Nanobody substitutions against an antibiotic biosynthesis monooxygenase

This site on a gammaproteobacterial antibiotic biosynthesis monooxygenase posed a problem of mixed chemistry. Nonpolar strand residues and a proline-bearing loop lay beside helices carrying both glutamines and phenylalanines, so a binder had to cover greasy surface without stranding polar groups. Nothing was measured in the laboratory: all structures and outcomes were computed.

Target sequence: MIVIIATMKVKEGSGPEFESVMSELADAVRKDEPGNIQYTINLTSDGDYVILEKYKDQAAVQAHQKATHFKTSFPKLSQHLDGPPKIQFLKEVY

Starting nanobody: QVQLVESGGGLVQPGGSLRLSCAASGIGNFFRDEGWYRQAPGKQRELVARSVIYGLLFYADSVKGRFTISRDNDKSTVYLQMNSLKPEDTAVYYCNIEVYDVKDGKTYESWGQGTQVTVSS

The predicted pose of the binder on its target:
């Protein structure tokens, strides 16, 4: 199991549009990526968005990177981001 | 341990082009972010371009449309194509790589030594 945290700062006022695009992406990930275990969109108290991702293995992460639904959605997201996402990989303990 | 060597800097006239290269060695993971930063004399180091592990590209507003970050996975090399260069692009350019180690859950950051870019008549 591979766990990924993607933290994204969103431009002021872009929250609703970011959530709309991300919700469509999350639905497609859950539906069309059999190696994806979790893809949830979360909001911190500081106003940052956190995407919690879980995959069966490394090949599943690579399939996510290459997926058409991911490539189609990401240009729509980048206009709402206030800088590049911060990525963390986590070791699942339990 | 990742080691980075930048090259391709030099002197160029305004409106000219340069291609910077960053050769990486010691990469054992498939997952990494790569970026270019620059520091002009008397200024703080600033982001120029960054490629996130999912292929998302970010550019500073001052270089958007003129600079392109790319990579060659087979050669473990990151590029910065710089077109329509201006005197204000004069700086030392640094390559940065963050490698995500899936086995230990750690991020390892590496910086190159820098390559000088000078845009002058």
């Amino acid at each position: 199991m591979i766990v990924i945290i993607a933290t994204m700062k969103v431009k002021e006022g872009s929250g609703p549009e970011f959530e709309s695009v991300m919700s469509e992406l999350a639905d497609a990930v859950r539906k069309d990526e059999p190696g994806n275990i979790q893809y949830t969109i979360n909001l911190t108290s500081d106003g940052d968005y956190v995407i919690l991702e879980k995959y069966k293995d490394q090949a599943a992460v690579q399939a996510h990177q290459k997926a058409t639904h991911f490539k189609t959605s990401f240009p729509k997201l980048s206009q709402h981001l206030d800088g590049p996402p911060k990525i963390q990989f986590l070791k699942e303990v339990y | 341990q990742v080691q980075l060597v930048e090259s391709g800097g030099g002197l160029v006239q305004p409106g000219g082009s340069l291609r910077l290269s960053c050769a990486a060695s010691g990469i054992g993971n498939f997952f990494r972010d790569e970026g270019w930063y620059r520091q002009a004399p008397g200024k703080q180091r600033e982001l120029v371009a960054r490629s996130v592990i999912y292929g998302l590209l970010f550019y500073a507003d001052s270089v958007k449309g003129r600079f392109t970050i790319s990579r060659d996975n087979d050669k473990s090399t990151v590029y910065l194509q710089m077109n329509s260069l201006k005197p204000e692009d004069t700086a030392v350019y640094y390559c940065n790589i963050e490698v995500y180690d899936v086995k230990d859950g750690k991020t390892y950051e590496s910086w190159g030594q820098g390559t000088q870019v000078t845009v002058s008549s």

Numbering ran sequentially along each chain, without an antibody scheme. All substitutions were in the nanobody, and each mutant was compared with its parent, the best design up to that point.

1. Owing to Asp33Leu and Phe58Ile, the predicted complex weakened greatly. In the parent, Asp33 of CDR1 had only grazed target Ile87, while Phe58 of CDR2 had covered the target loop at Leu81, Gly83, Pro84 and Pro85. The mutant had no reliable pose. Flat rings stack well against proline, so losing this one may have mattered.

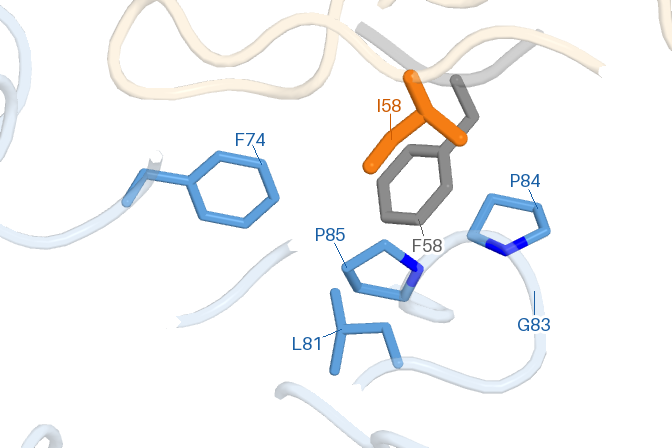
Phe58Ile near target Leu81, Gly83, Pro84 and Pro85, with the old side chain gray, the new one orange and target residues blue. Here and below, any dashes link polar atoms that lie close in one sampled model; the text counts only contacts that most of the models share.

2. With Phe31Ile and Tyr54Gln, predicted binding suffered. Phe31 of CDR1 had rested against target Gln58, Val61, Gln62 and Phe89. Tyr54 of CDR2 had hydrogen-bonded to target Glu53 and touched His64, Gln65 and Phe70. The mutant's placement was uncertain, but giving up both rings plausibly cost buried surface.

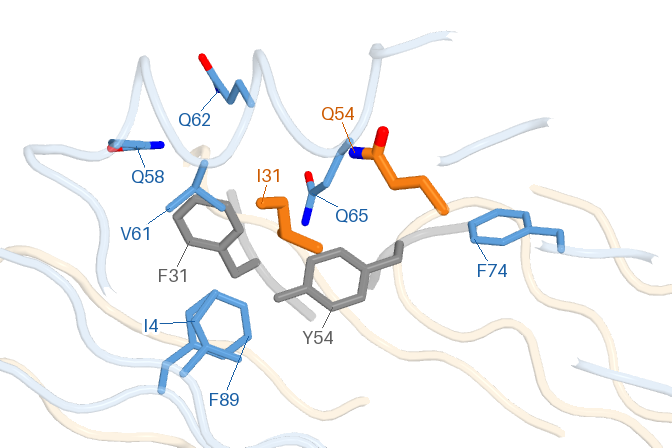
Phe31Ile and Tyr54Gln near target Gln58, Val61, Gln62, Gln65 and Phe89.

3. The Ile53Val, Tyr54Asn mutant was predicted to be a stronger binder than its parent. In CDR2, Val53 kept isoleucine's backbone hydrogen bond to target Gln65 and its packing on Ile87 and Phe89. Of tyrosine's partners, Asn54 retained only target Phe70, and nanobody Val102 lost target Ile2. These contacts did not explain the gain, though the tyrosine appeared dispensable. This mutant became the parent.

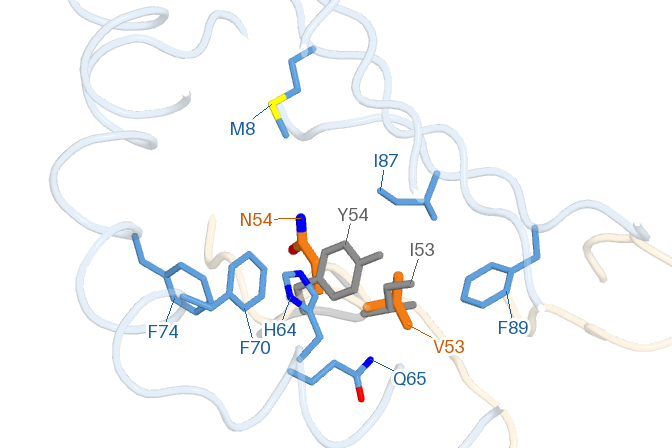
Ile53Val and Tyr54Asn near target His64, Gln65, Phe70, Ile87 and Phe89.

4. When Arg50Ile and Phe58Trp were modeled, the complex was essentially unaffected. Ile50 of CDR2 largely gave up arginine's contact with target Pro84, but Trp58 lay on target Gly83 and Pro84 as phenylalanine had, suggesting room for a larger ring. Nanobody Val52 gained target Pro85 and Tyr100 hydrogen-bonded to the target's Ile87 backbone, while Phe31 lost target Gln65. The parent was retained.

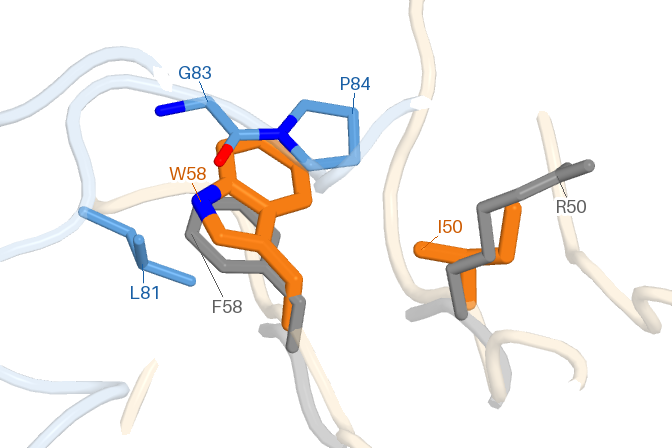
Arg50Ile and Phe58Trp near target Leu81, Gly83 and Pro84.

5. When Phe58Tyr and Thr107Ile were introduced, the predicted complex was much weaker, with no dependable pose. Thr107 of CDR3 had made no steady target contact, whereas Phe58 had sat on target Gly83 and Pro84. Tyrosine's hydroxyl may have lacked a partner there, or Ile107 may have disturbed its own loop.

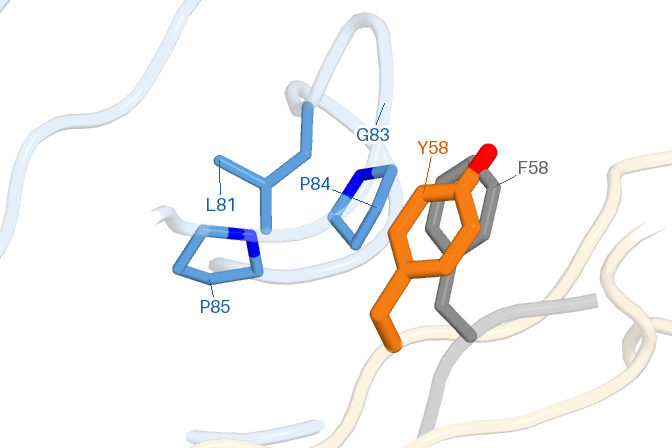
Phe58Tyr near target Leu81, Gly83, Pro84 and Pro85.

6. With Phe31Met and Leu57Phe, the modeled complex weakened. Met31 kept target Gln58, Val61 and Phe89 and reached Ile2, but lost Gln62 and Gln65. A flexible chain perhaps covered that helix less well than a ring. In CDR2, Phe57 lost leucine's faint touch on target Ser78, and target Phe70 passed from nanobody Asn54 to Leu56.

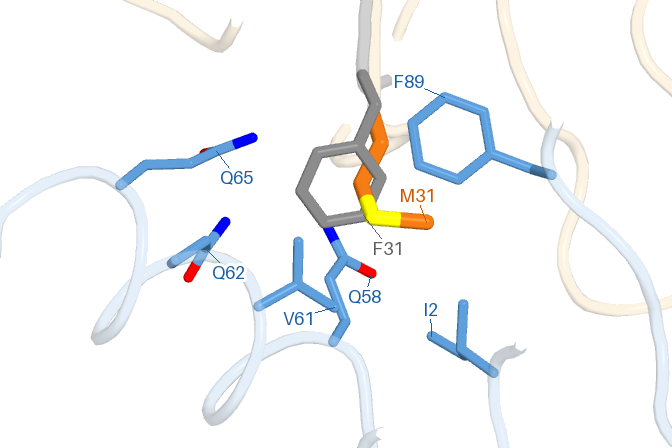
Phe31Met near target Ile2, Gln58, Val61, Gln62, Gln65 and Phe89.

7. As for Asp33Glu and Leu56Val, predicted binding declined. Glu33 merely brushed target Ile87, where aspartate had made no steady contact. In CDR2, Val56 kept target Phe74 but exchanged leucine's contact with Pro85 for Phe70, perhaps being too short to bridge helix and loop. Nanobody Val52 also lost target Ile87, and Val53 lost its backbone hydrogen bond to target Gln65.

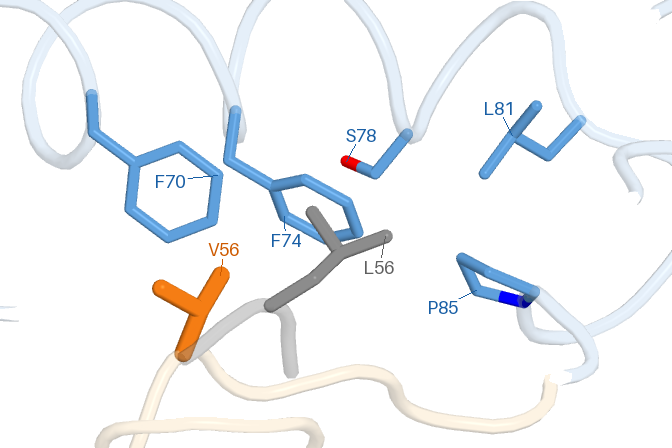
Leu56Val near target Phe70, Phe74 and Pro85.

8. The Val52Asn, Tyr100Arg mutant was, by prediction, a far weaker binder than its parent. Val52 of CDR2 had packed against target Ile87, and Tyr100 of CDR3 against target Ile87 and Phe89. No trustworthy pose emerged. Bringing an amide and a charge to this nonpolar strand may have cost hydration with little in return.

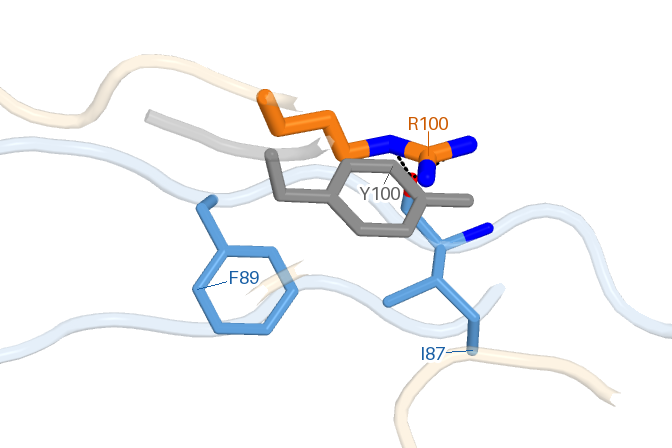
Tyr100Arg near target Ile87 and Phe89.

9. Modeling Arg50Lys and Phe58Leu sharply destabilized the complex and left its arrangement unresolved. Both original residues had touched target Pro84, and Phe58 also Gly83. Lysine preserved the charge and leucine the hydrophobicity, but neither offered a planar group, hinting that shape mattered on this loop.

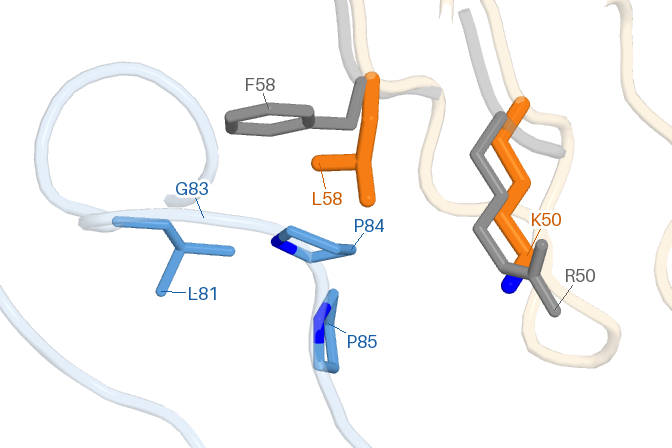
Arg50Lys and Phe58Leu near target Gly83, Pro84 and Pro85.

10. With Phe58Val and Tyr100Pro in place, the computed complex was much weaker and could not be positioned reliably. The substitutions removed the rings that had covered target Gly83 and Pro84 on the loop and Ile87 and Phe89 on the strand. Proline may also have distorted the CDR3 backbone.

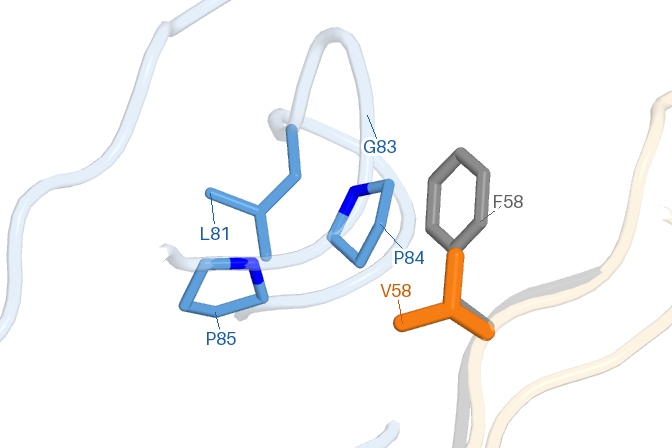
Phe58Val near target Gly83, Pro84 and Pro85, with the mutant laid onto the parent's pose.

11. Owing to Phe58Asn and Tyr100Phe, the predicted complex weakened severely, and no firm pose was found. Phe100 preserved the ring that had met target Ile87 and Phe89, so suspicion fell on the small, polar Asn58 replacing the ring over target Gly83 and Pro84. A role for the lost hydroxyl could not be excluded.

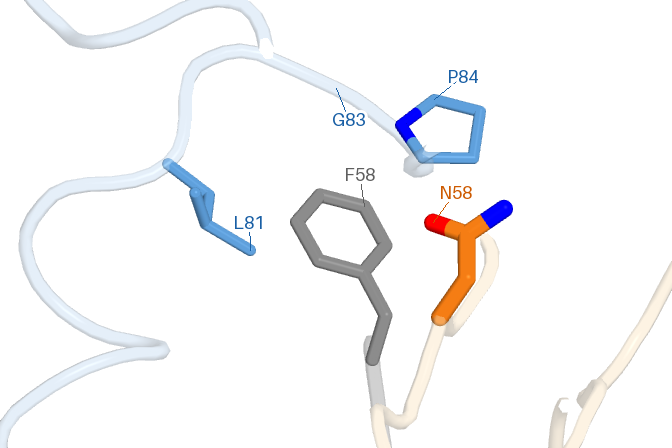
Phe58Asn near target Leu81, Gly83 and Pro84.

12. With Phe30Ile and Val52Tyr, predicted binding improved. In CDR1, Phe30 had made no steady contact, but Ile30 settled against target Gln58, Val61 and Gln62. Tyr52 kept valine's contact with target Ile87 and extended to Pro85. Either addition may have outweighed the losses, as nanobody Arg50, Asn54 and Tyr100 released target Pro84, Phe70 and Ile87, respectively. This mutant became the parent.

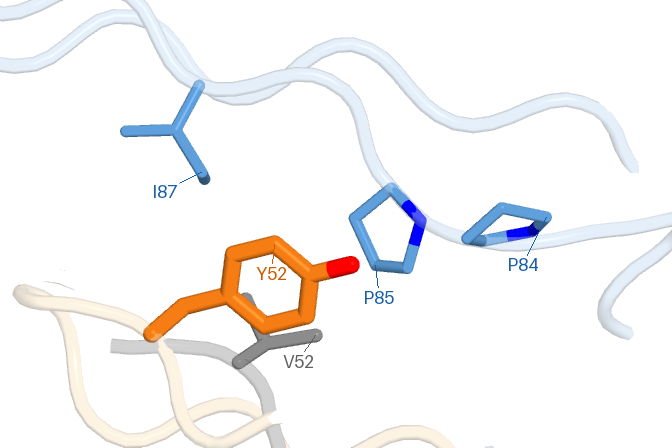
Val52Tyr near target Pro84, Pro85 and Ile87.

13. The Ile30Arg, Phe58Leu mutant was predicted to bind far more weakly than its parent and had no credible pose. A charge replaced the isoleucine against target Gln58, Val61 and Gln62, and the ring over target Gly83, Pro84 and Pro85 was removed. Leu58 had now accompanied a large loss with different partner substitutions, which strengthened the case against it.

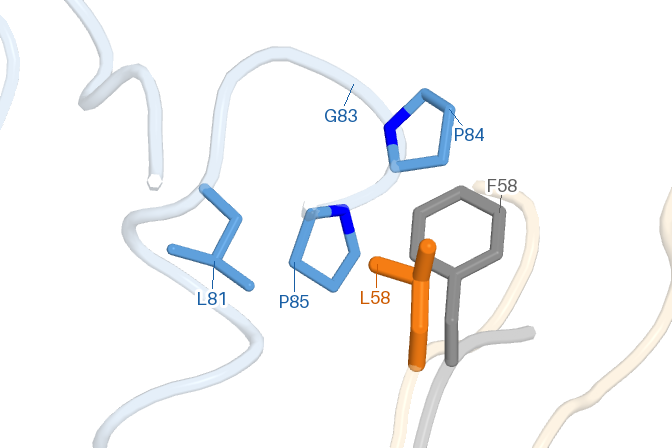
Phe58Leu near target Leu81, Gly83, Pro84 and Pro85.

14. When Ile30Leu and Tyr52Arg were modeled, the complex was strongly destabilized, its geometry uncertain. Leucine was a modest change against target Gln58, Val61 and Gln62. Arginine seemed the likelier cause, since it replaced a ring on nonpolar target Pro85 and Ile87 with a positive charge near target Lys86.

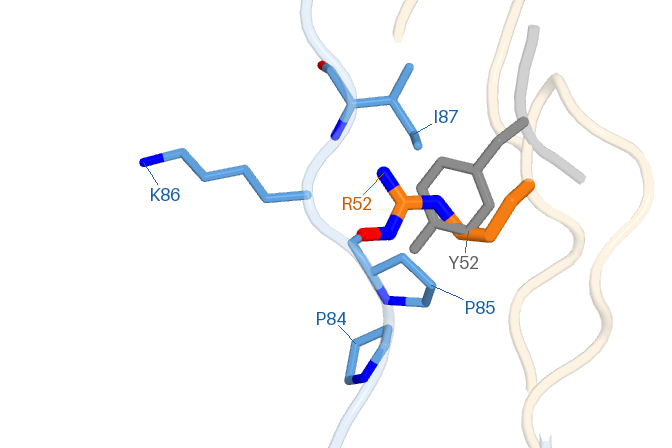
Tyr52Arg near target Pro85, Lys86 and Ile87.

15. Introducing Val53Asn and Tyr100Met gave a much weaker predicted complex with no settled pose. Val53 had hydrogen-bonded to target Gln65 through its backbone, which asparagine could in principle also do. Tyr100 had packed on target Phe89. A poorly fitting amide or the lost aromatic pairing could have been responsible.

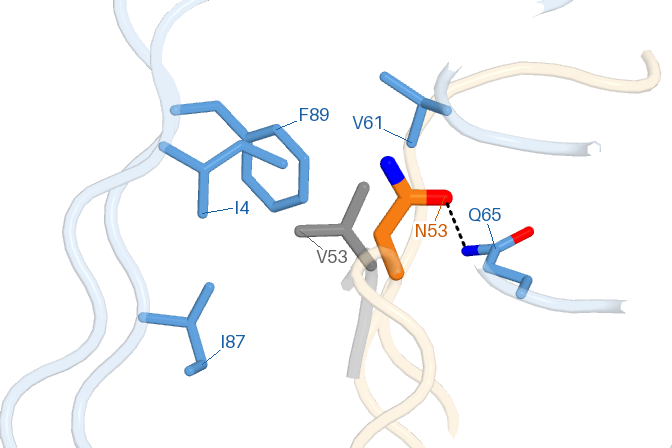
Val53Asn near target Val61, Gln65, Ile87 and Phe89.

16. Owing to Val53Ser and Leu56Phe, the predicted complex strengthened greatly, and the pose shifted. Ser53 hydrogen-bonded to target Gln65 through its side chain, where valine had used its backbone. Leu56 had touched target Met8 and Pro85, whereas Phe56 nestled among target Phe74, Ser78, Leu81 and Pro85, apparently filling a largely nonpolar hollow. Nanobody Asn54 also gained target Gln65 and Phe70. The credit could not be divided, and both substitutions were carried forward.

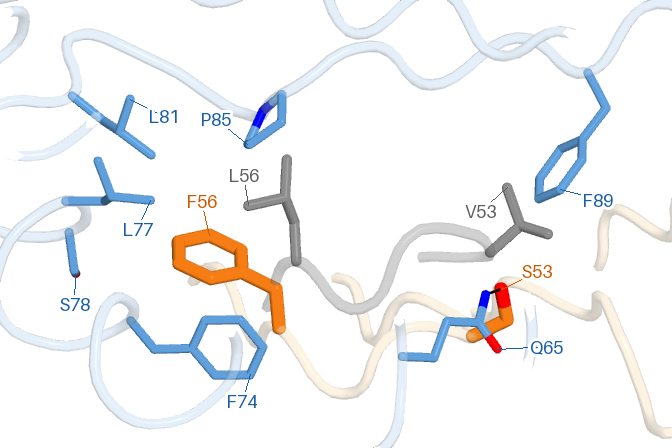
Val53Ser and Leu56Phe near target Gln65, Phe74, Ser78, Leu81 and Pro85.

17. With Ile30Tyr and Tyr100Arg, predicted binding suffered heavily. Ile30 had packed on target Gln58 and Gln62, but Tyr30 only skimmed Gln58. Arg100 still reached target Phe89. The pose moved: nanobody Phe31 traded target Gln62 and Gln65 for Ile2, Asn54 gained target Ile4, and Ser53 held target Gln65 by its backbone instead of its hydroxyl. The bulkier residue at position 30 may have pushed CDR1 off the helix, though the new charge could also have contributed.

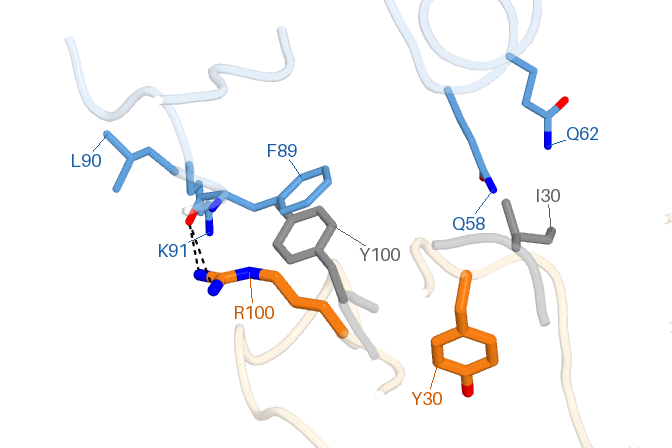
Ile30Tyr and Tyr100Arg near target Gln58, Gln62 and Phe89.

Mutant 16 was the best design overall, with a confidently modeled interface and far better predicted binding than the start. It carried Phe30Ile, Val52Tyr, Ile53Ser, Tyr54Asn and Leu56Phe.

Final nanobody: QVQLVESGGGLVQPGGSLRLSCAASGIGNIFRDEGWYRQAPGKQRELVARSYSNGFLFYADSVKGRFTISRDNDKSTVYLQMNSLKPEDTAVYYCNIEVYDVKDGKTYESWGQGTQVTVSS

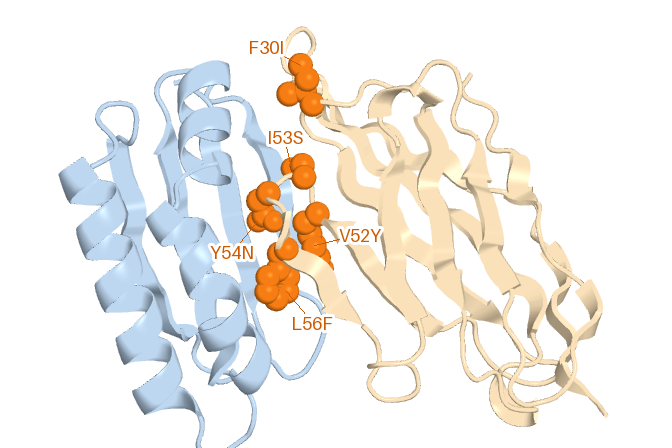
The whole final complex, with the target pale blue, the nanobody pale orange and side chains that differ from the start as orange spheres.

The predictions favored aromatic cover for this target's nonpolar patches. Nanobody Phe56 filled the space between target Phe74, Leu81 and Pro85, while Phe58, beside framework Leu47, covered target Pro84. Tyr52 spanned target Pro85 and Ile87 and hydrogen-bonded to the Pro85 backbone. Phe31 and Tyr100 shared target Phe89, and Val102 met target Ile2. Along the glutamine-bearing helix, the models preferred isoleucine at nanobody position 30, the ring at 31, and small polar residues at 53 and 54 beside target Gln65.

The predictions disfavored aliphatic residues, asparagine or tyrosine at nanobody position 58, where only tryptophan was tolerated in place of phenylalanine. They also argued against removing the ring at 31, shortening 56, placing arginine or tyrosine at 30 or asparagine or arginine at 52, and replacing Tyr100. Because every substitution was tested in a pair, these preferences remained inferences.